# Fitting a nanobody to the helices and strands of a HicB family protein

An isoleucine sits on a helix of our target, with the CDR1 and CDR3 loops of a nanobody resting against it. The target is a predicted nuclease of the RNase H fold, HicB family, from Lachnospiraceae. All structures and binding effects here are computed predictions, with no experimental measurement behind them.

Target sequence: MSNKIAYPVVLTPDECGYLVYVPAFNIDTSGENMADAMEMARDAIGIIGIEYQDQGIELPSVDSGKIVTEKDDIVTYVDIDFDTYRLKCDNKKVRKNVTIPYYLNVKAEKLGLNFSRILEEALLAKVGY

Starting nanobody: QVQLQESGGGLVQAGGSLRLSCTASGRYKGFYYMGWFRQAPGKEREFVATVSWFFDTTDYADSVKGRFTISRDNAKNTVYLQMNSLKPEDTAVYYCAARFFRPFGLDGPKFYWGQGTQVTVSS

Predicted complex (target, then binder):
């Protein structure tokens, strides 16, 4: 609530749903219906806005001035809390399928090792953490 | 859906240069990085370079740093790979890739891929 910010979004209907434009960020995307288009806009704003913050660049102003629209365009707003969105991204886990030698699997299971944690630790070391 | 079309591949002598292009067309589905991967015969596909669609951030594989330069032209929906000082080891099919925005709640490809363009570097 305290850190929510709303950005204008322009929705343009087409035969496949909506084209989406976010003027503050100069983002183009699309959705298959209005709810999907709003979600795509929020995700695009969230992902790009986090990168602004990580690079130390000030977020774009919500005041986009005159918004150029065409016939049938819908101007709406998408709210986002970047702190909450960042937590959502940080907590997301990705499933990977891997193959390991049989003898390592047997030994690791006997020791009760957590494969996911060991993989995470190895990856952190490789990417420089 | 997004279609990626590569061009600019071909045969070149070692030490030579090529410039690859990749143009995105169709409906945009929220990509935010574009880049290049390559696959030599009998090898796994490997990362070459990426560029942020919204920032000037680039990243390169160690094997190509200093020789390859990635750039973008958003007005043309195009990414370029300038490949200089080419070596026989650079021979591969080069694939354009675009990373998708939607990280939550959807199954689907993490990258959109082009069809690939052959680069052959003769010794």
């Amino acid at each position: 609530m305290s850190n929510k910010i709303a950005y204008p979004v322009v929705l343009t209907p087409d035969e496949c749903g909506y084209l989406v434009y976010v003027p503050a960020f100069n983002i183009d995307t699309s959705g298959e219906n209005m709810a999907d288009a709003m979600e795509m806009a929020r995700d695009a704003i969230g992902i790009i806005g986090i990168e602004y913050q990580d690079q130390g660049i000030e977020l774009p102003s919500v005041d986009s001035g005159k918004i150029v629209t065409e016939k049938d365009d819908i101007v709406t707003y998408v709210d986002i809390d970047f702190d909450t969105y960042r937590l959502k991204c940080d907590n997301k886990k990705v499933r990977k399928n891997v193959t390991i030698p049989y003898y390592l699997n047997v030994k690791a299971e006997k020791l009760g090792l957590n494969f996911s944690r060991i993989l995470e630790e190895a990856l952190l070391a490789k990417v420089g953490y | 859906q997004v279609q990626l079309q590569e061009s600019g591949g071909g045969l070149v002598q070692a030490g030579g240069s090529l410039r690859l292009s990749c143009t995105a067309s169709g409906r945009y589905k929220g990509f935010y990085y574009m880049g290049w991967f390559r696959q030599a015969p009998g090898k796994e596909r490997e990362f070459v370079a990426t560029v942020s669609w919204f920032f000037d951030t680039t990243d390169y594989a160690d094997s190509v740093k200093g020789r390859f330069t990635i750039s973008r032209d958003n007005a043309k929906n195009t990414v370029y790979l300038q490949m200089n000082s080419l070596k026989p080891e650079d021979t591969a099919v080069y694939y354009c890739a675009a990373r998708f925005f939607r990280p939550f709640g959807l199954d689907g490809p993490k990258f959109y891929w082009g069809q690939g363009t052959q680069v052959t570097v003769s010794s």

Numbering is sequential along each chain, without an antibody scheme, so that isoleucine is target I47. Each step is compared with the reference, the best design so far.

## CDR1 and CDR2

What happens if we replace two CDR1 tyrosines, with Y28T and Y33D? Computed binding goes down, and we keep the starting design. Binder Y28 only grazes target T29 and S30, as binder Y33 does target E51, yet the variant cannot be placed reliably. Such light contacts do not explain the loss.

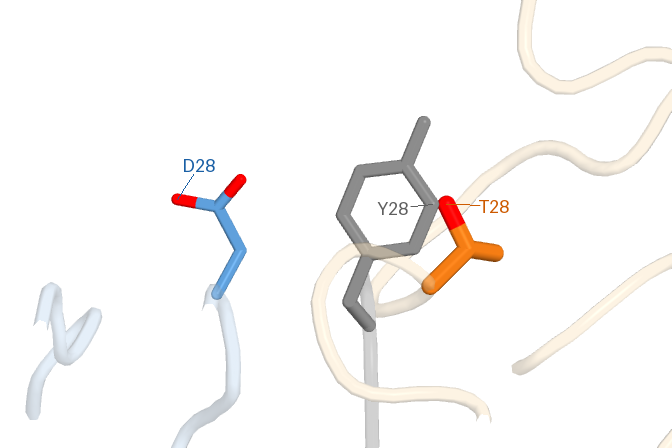
Y28T is laid onto the earlier pose near target D28, with the old side chain gray, the new one orange and the target blue. Each close-up shows one of several predicted models, with close polar atoms joined by dashes; some don't hold up in repeat predictions, and the text doesn't count them.

How about R27H in CDR1 with F55N in CDR2? The pair scores below the reference and is set aside. Binder R27 forms a salt bridge with target D14, while binder F55 lies against target I48, E51, Y52, Q55 and I57. The variant has no dependable pose. Histidine probably lacks the reach and charge, and asparagine the nonpolar surface, but either could be responsible.

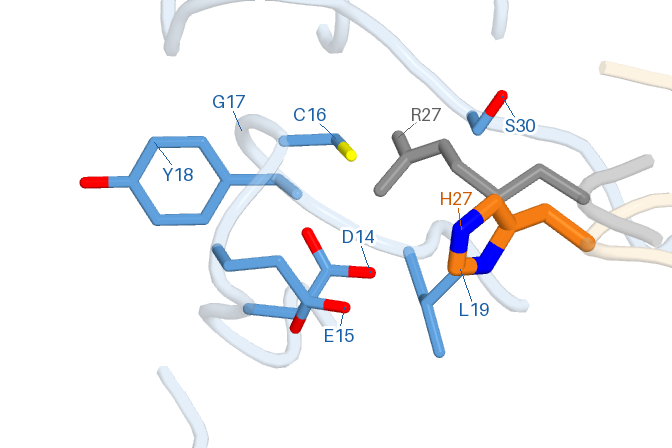
R27H is laid onto the earlier pose beside target D14, C16 and Y18.

## The CDR3 tip and neighboring CDR1

What does P103R do in CDR3? It raises computed binding and gives us a new reference. The proline rests on target I47, whereas the arginine forms salt bridges with target E32 and D36 and lies along target M40. A long, positive side chain appears to suit this acidic patch. Binder R102 gives up its own hold there, and the backbone of binder F104 gains a hydrogen bond to target D43.

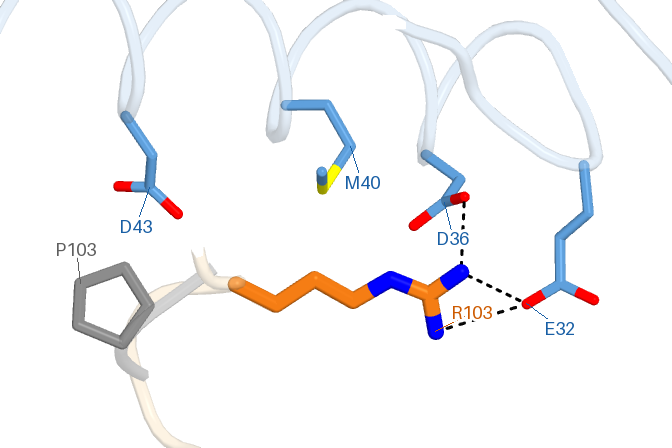
P103R is shown with target E32, D36, M40 and D43, the old binder laid onto the new pose.

Suppose we give the CDR1 glycine a side chain, with G30V? The variant scores below the reference, so glycine stays. Valine touches target N26, I27 and D28, but the pose changes, and the backbone-to-backbone bond with target D28 gives way to a different hydrogen bond. Glycine may allow a close approach that a branched residue cannot.

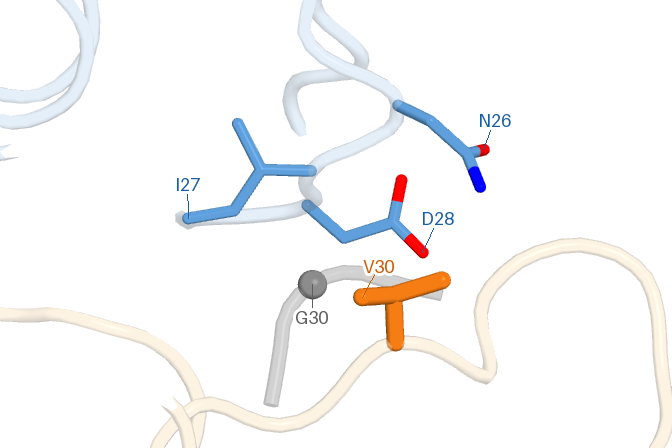
G30V is shown with target N26, I27 and D28, the old binder laid onto the new pose.

Where do Y28K in CDR1 and R102P in CDR3 take us? Computed binding goes up, and both carry forward. Binder position 28 trades contact with target S30 for a glancing touch on target L19. Binder R102, by now only skimming target M40 and D43, becomes a proline seated on target I47. That nonpolar contact, or a stiffer loop, may help, though we cannot separate the two substitutions.

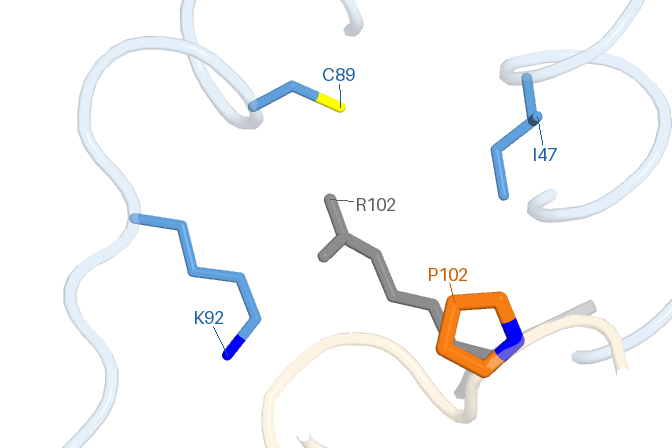
R102P is shown with target I47, C89 and K92.

## CDR3 between strand and helix

What follows from F101Y and P109G, both in CDR3? The design scores above the reference and replaces it. Binder Y101 keeps the contacts with target A44, I47 and I48, adds target I27, and hydrogen bonds through its backbone to target D28 and T29. Binder G109 merely brushes target M40, as the proline did target K96. The pose shifts, bringing binder K29, G30 and F100 into new contacts with target D28, while binder R27 leaves target D14.

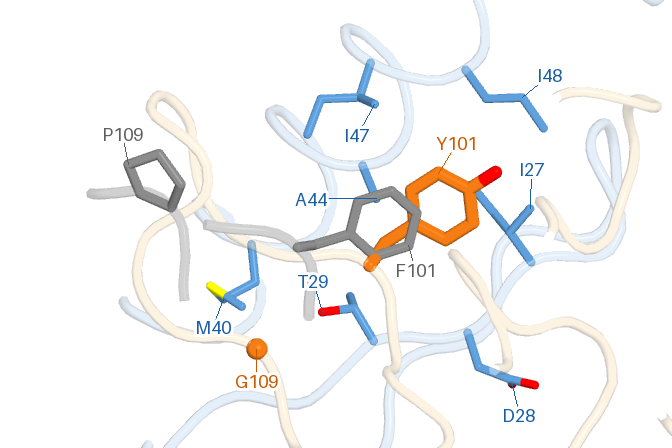
F101Y and P109G are shown with target I27, D28, T29, M40, A44, I47 and I48.

And if we make Y101F while keeping G109? Computed binding falls, so the tyrosine contributes in its own right and stays. Phenylalanine touches the same nonpolar residues, but its backbone bonds to the target strand disappear, and binder R27 returns to target D14. The hydroxyl seems to favor the shifted pose, although the contacts do not show how.

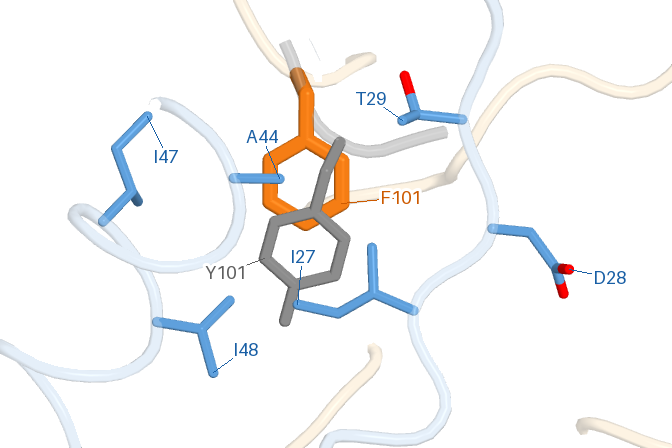
Y101F is shown among target I27, D28, T29, A44, I47 and I48.

## Side chains across the three loops

How does the target respond to Y32M in CDR1 and F55Y in CDR2? Computed binding drops sharply, and neither is kept. Binder Y32 leans on target I47, and binder F55 on target I48, E51, Y52 and Q55. The variant's placement is uncertain. Losing one ring could matter, as could pushing a hydroxyl into the other's site.

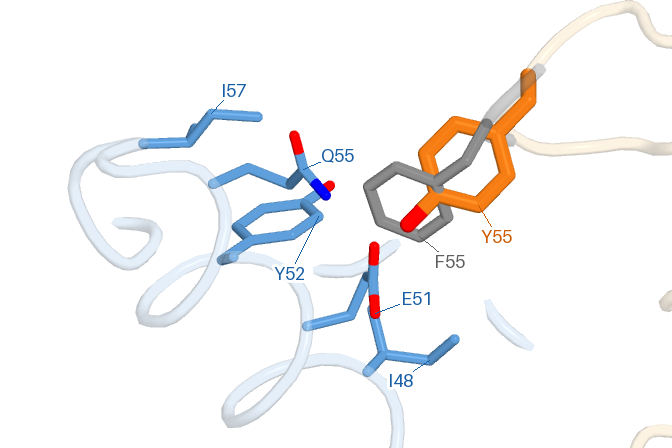
F55Y is shown with target I48, E51, Y52, Q55 and I57.

What of R27M in CDR1 with F104L in CDR3? Together they score far below the reference. Binder R27 has no steady partner here, and methionine only grazes target D28. Leucine keeps the phenylalanine's contacts with target K88, C89 and K92 and its backbone bond to target D43. The contacts leave so large a drop unexplained.

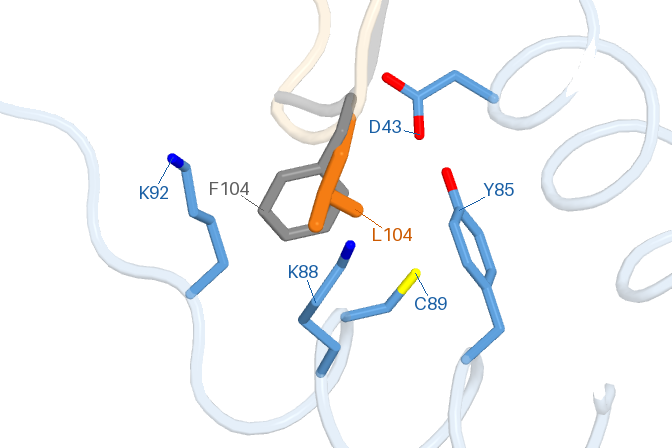
F104L is shown with target D43, Y85, K88, C89 and K92.

What if K29F puts a ring into CDR1? Computed binding goes down steeply. The backbone of binder K29 bonds to target D28, whereas phenylalanine just skims target D28 and S30. The pose moves, and binder G30 and F100 lose strand contacts too. Binder R27 regains its salt bridge to target D14, apparently a poor exchange.

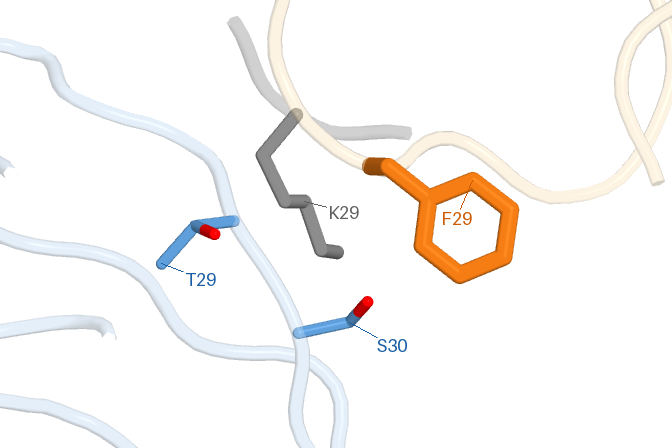
K29F is shown with target T29 and S30, the old binder laid onto the new pose.

How does Y32L fare on its own in CDR1? It scores far below the reference. Tyrosine rests on target I47, while leucine hardly reaches target I47 and I48. Again the pose shifts, and binder K29, G30 and F100 lose contacts with target D28. The ring may brace the loops, which would also fit the earlier result with methionine.

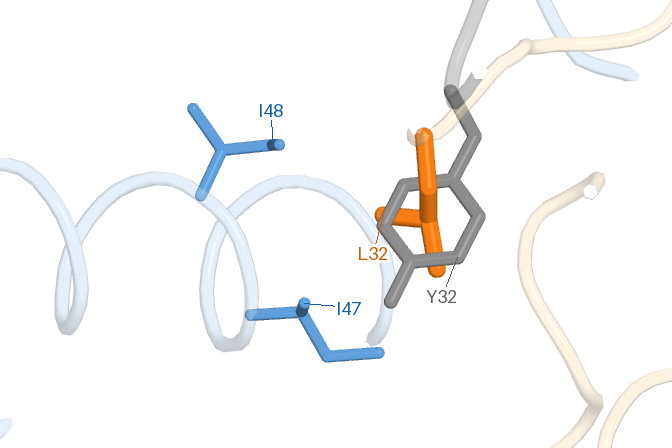
Y32L is shown beside target I47 and I48.

What comes of R103M in CDR3? Computed binding falls a long way, and arginine remains. Binder R103 pairs with target D36 and lies on target M40, while the variant finds no trustworthy pose. Methionine is long but neutral, which suggests that the charge matters.

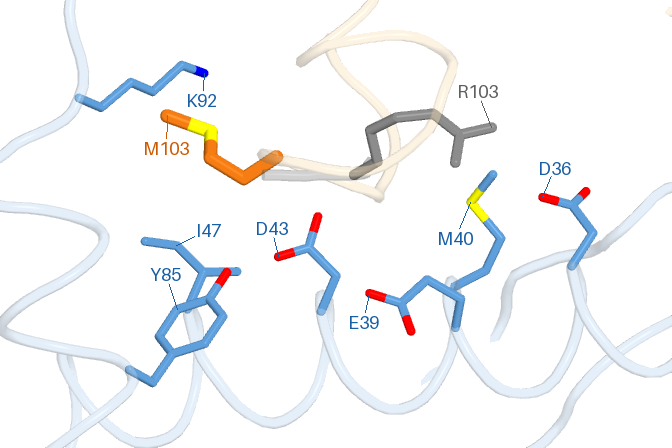
R103M is shown with nearby target residues, including D36, E39, M40 and D43.

And what does S52R do in CDR2? Computed binding rises, and this becomes the reference. The serine has no consistent target contact, but arginine reaches target E51 on the helix and forms a salt bridge, a likely source of the gain. Elsewhere, binder R27 meets target E70 and binder K110 pairs with target D14. Binder Y32 and F54 let go of target I47 and I48, respectively.

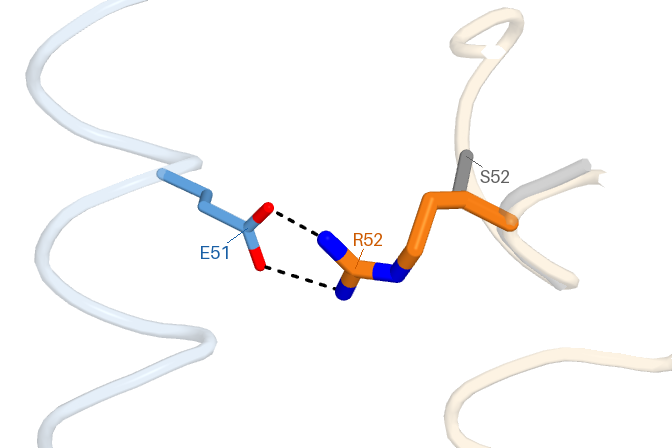
S52R is shown with target E51.

## Along CDR3 and back to the strand

What is the effect of F100V in CDR3? The variant scores far below the reference. Valine still touches target D28 and T29, as the ring does, but binder R27 loses contact with target E70, and binder K28 with target L19 and D28. The larger residue may help hold CDR1 in place.

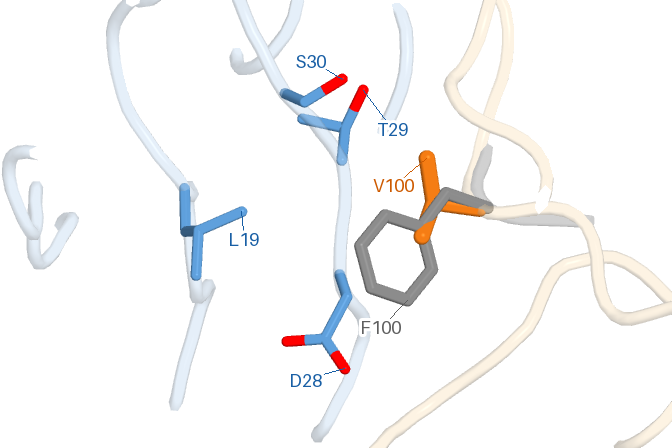
F100V is shown with target L19, D28, T29 and S30.

What if F100V comes with F104D in the same loop? Computed binding is far down on the reference. The pose shifts, and binder V100 loses steady contact with the strand. Binder D104 keeps its backbone bond to target D43, but gives up the ring's contacts with target Y85, K88, C89 and K92. It also brings a negative charge near target D43, which is probably unfavorable, though F100V is already costly alone.

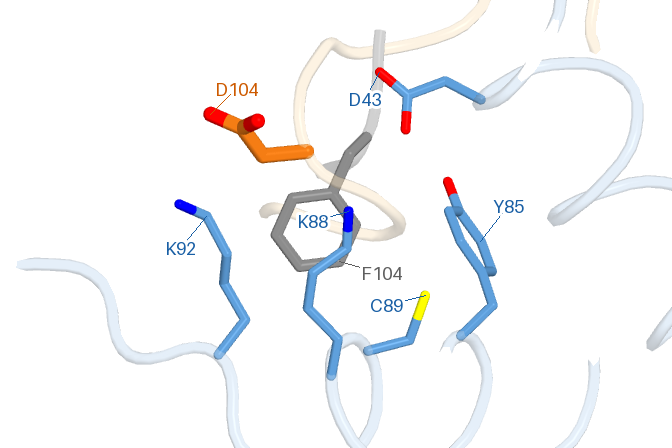
F104D is shown with target D43, Y85, K88, C89 and K92.

How about G109M, farther along CDR3? It scores far below the reference. Binder G109 scarcely meets target M40, yet with methionine no reliable pose emerges. Since an earlier reference has proline here, glycine is not the only workable residue, but a long side chain may crowd the loop.

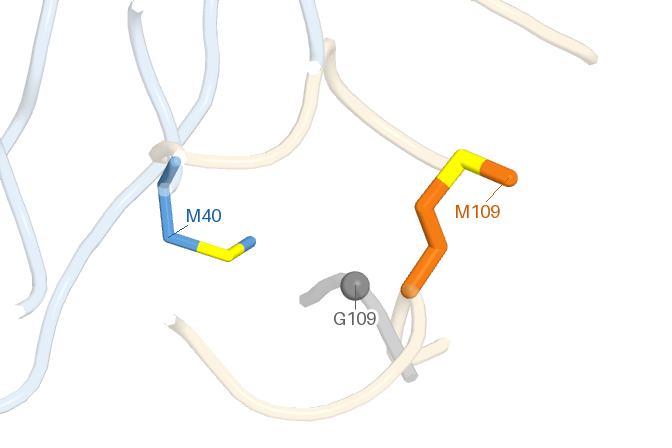
G109M is laid onto the earlier pose beside target M40.

What happens when G30V in CDR1 is combined with R103S in CDR3? Computed binding drops heavily, and the reference stands. Binder G30 bonds through its backbone to target D28, and binder R103 engages target D36 and M40. The variant cannot be placed with confidence. Earlier steps suggest that both substitutions hurt, but their shares are unknown.

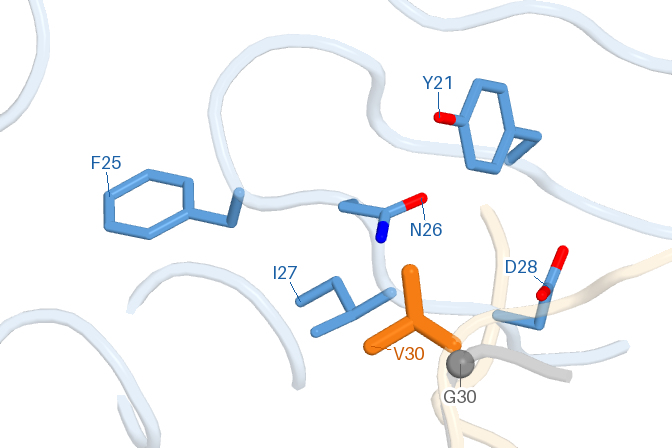
G30V is laid onto the earlier pose near target Y21, F25, N26, I27 and D28.

## The whole interface

The best design carries Y28K, S52R, F101Y, R102P, P103R and P109G. It scores far above the start, and its interface is predicted with confidence.

Its sequence: QVQLQESGGGLVQAGGSLRLSCTASGRKKGFYYMGWFRQAPGKEREFVATVRWFFDTTDYADSVKGRFTISRDNAKNTVYLQMNSLKPEDTAVYYCAARFYPRFGLDGGKFYWGQGTQVTVSS

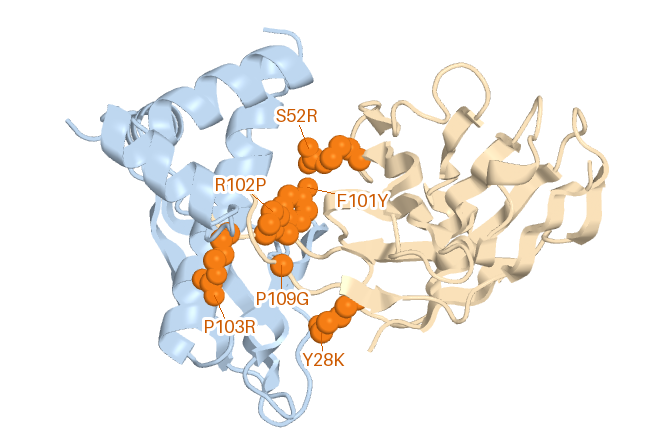
The final complex shows the target in pale blue and the binder in pale orange, with side chains that differ from the start as orange spheres.

So what does this target want? Along the strand at target D28 and T29, the predictions favor backbone hydrogen bonds from binder K29, G30 and Y101, with aromatic residues at binder positions 32 and 100 apparently supporting the arrangement.

On the helices, they favor rings. Binder Y101 covers target A44, I47 and I48, with binder P102 alongside. Binder F55 lies against target I48 and Y52, and binder F104 against target Y85, K88 and C89. The acidic sites favor long, positive side chains, with binder R103 reaching target D36 and binder R52 reaching target E51.

The predictions argue against a branched residue at binder position 30, a ring at 29 or a long side chain at 109. They also disfavor shrinking the binder's rings at 32 and 100, removing the hydroxyl at 101, neutralizing 103 and, less certainly, placing an acid beside target D43.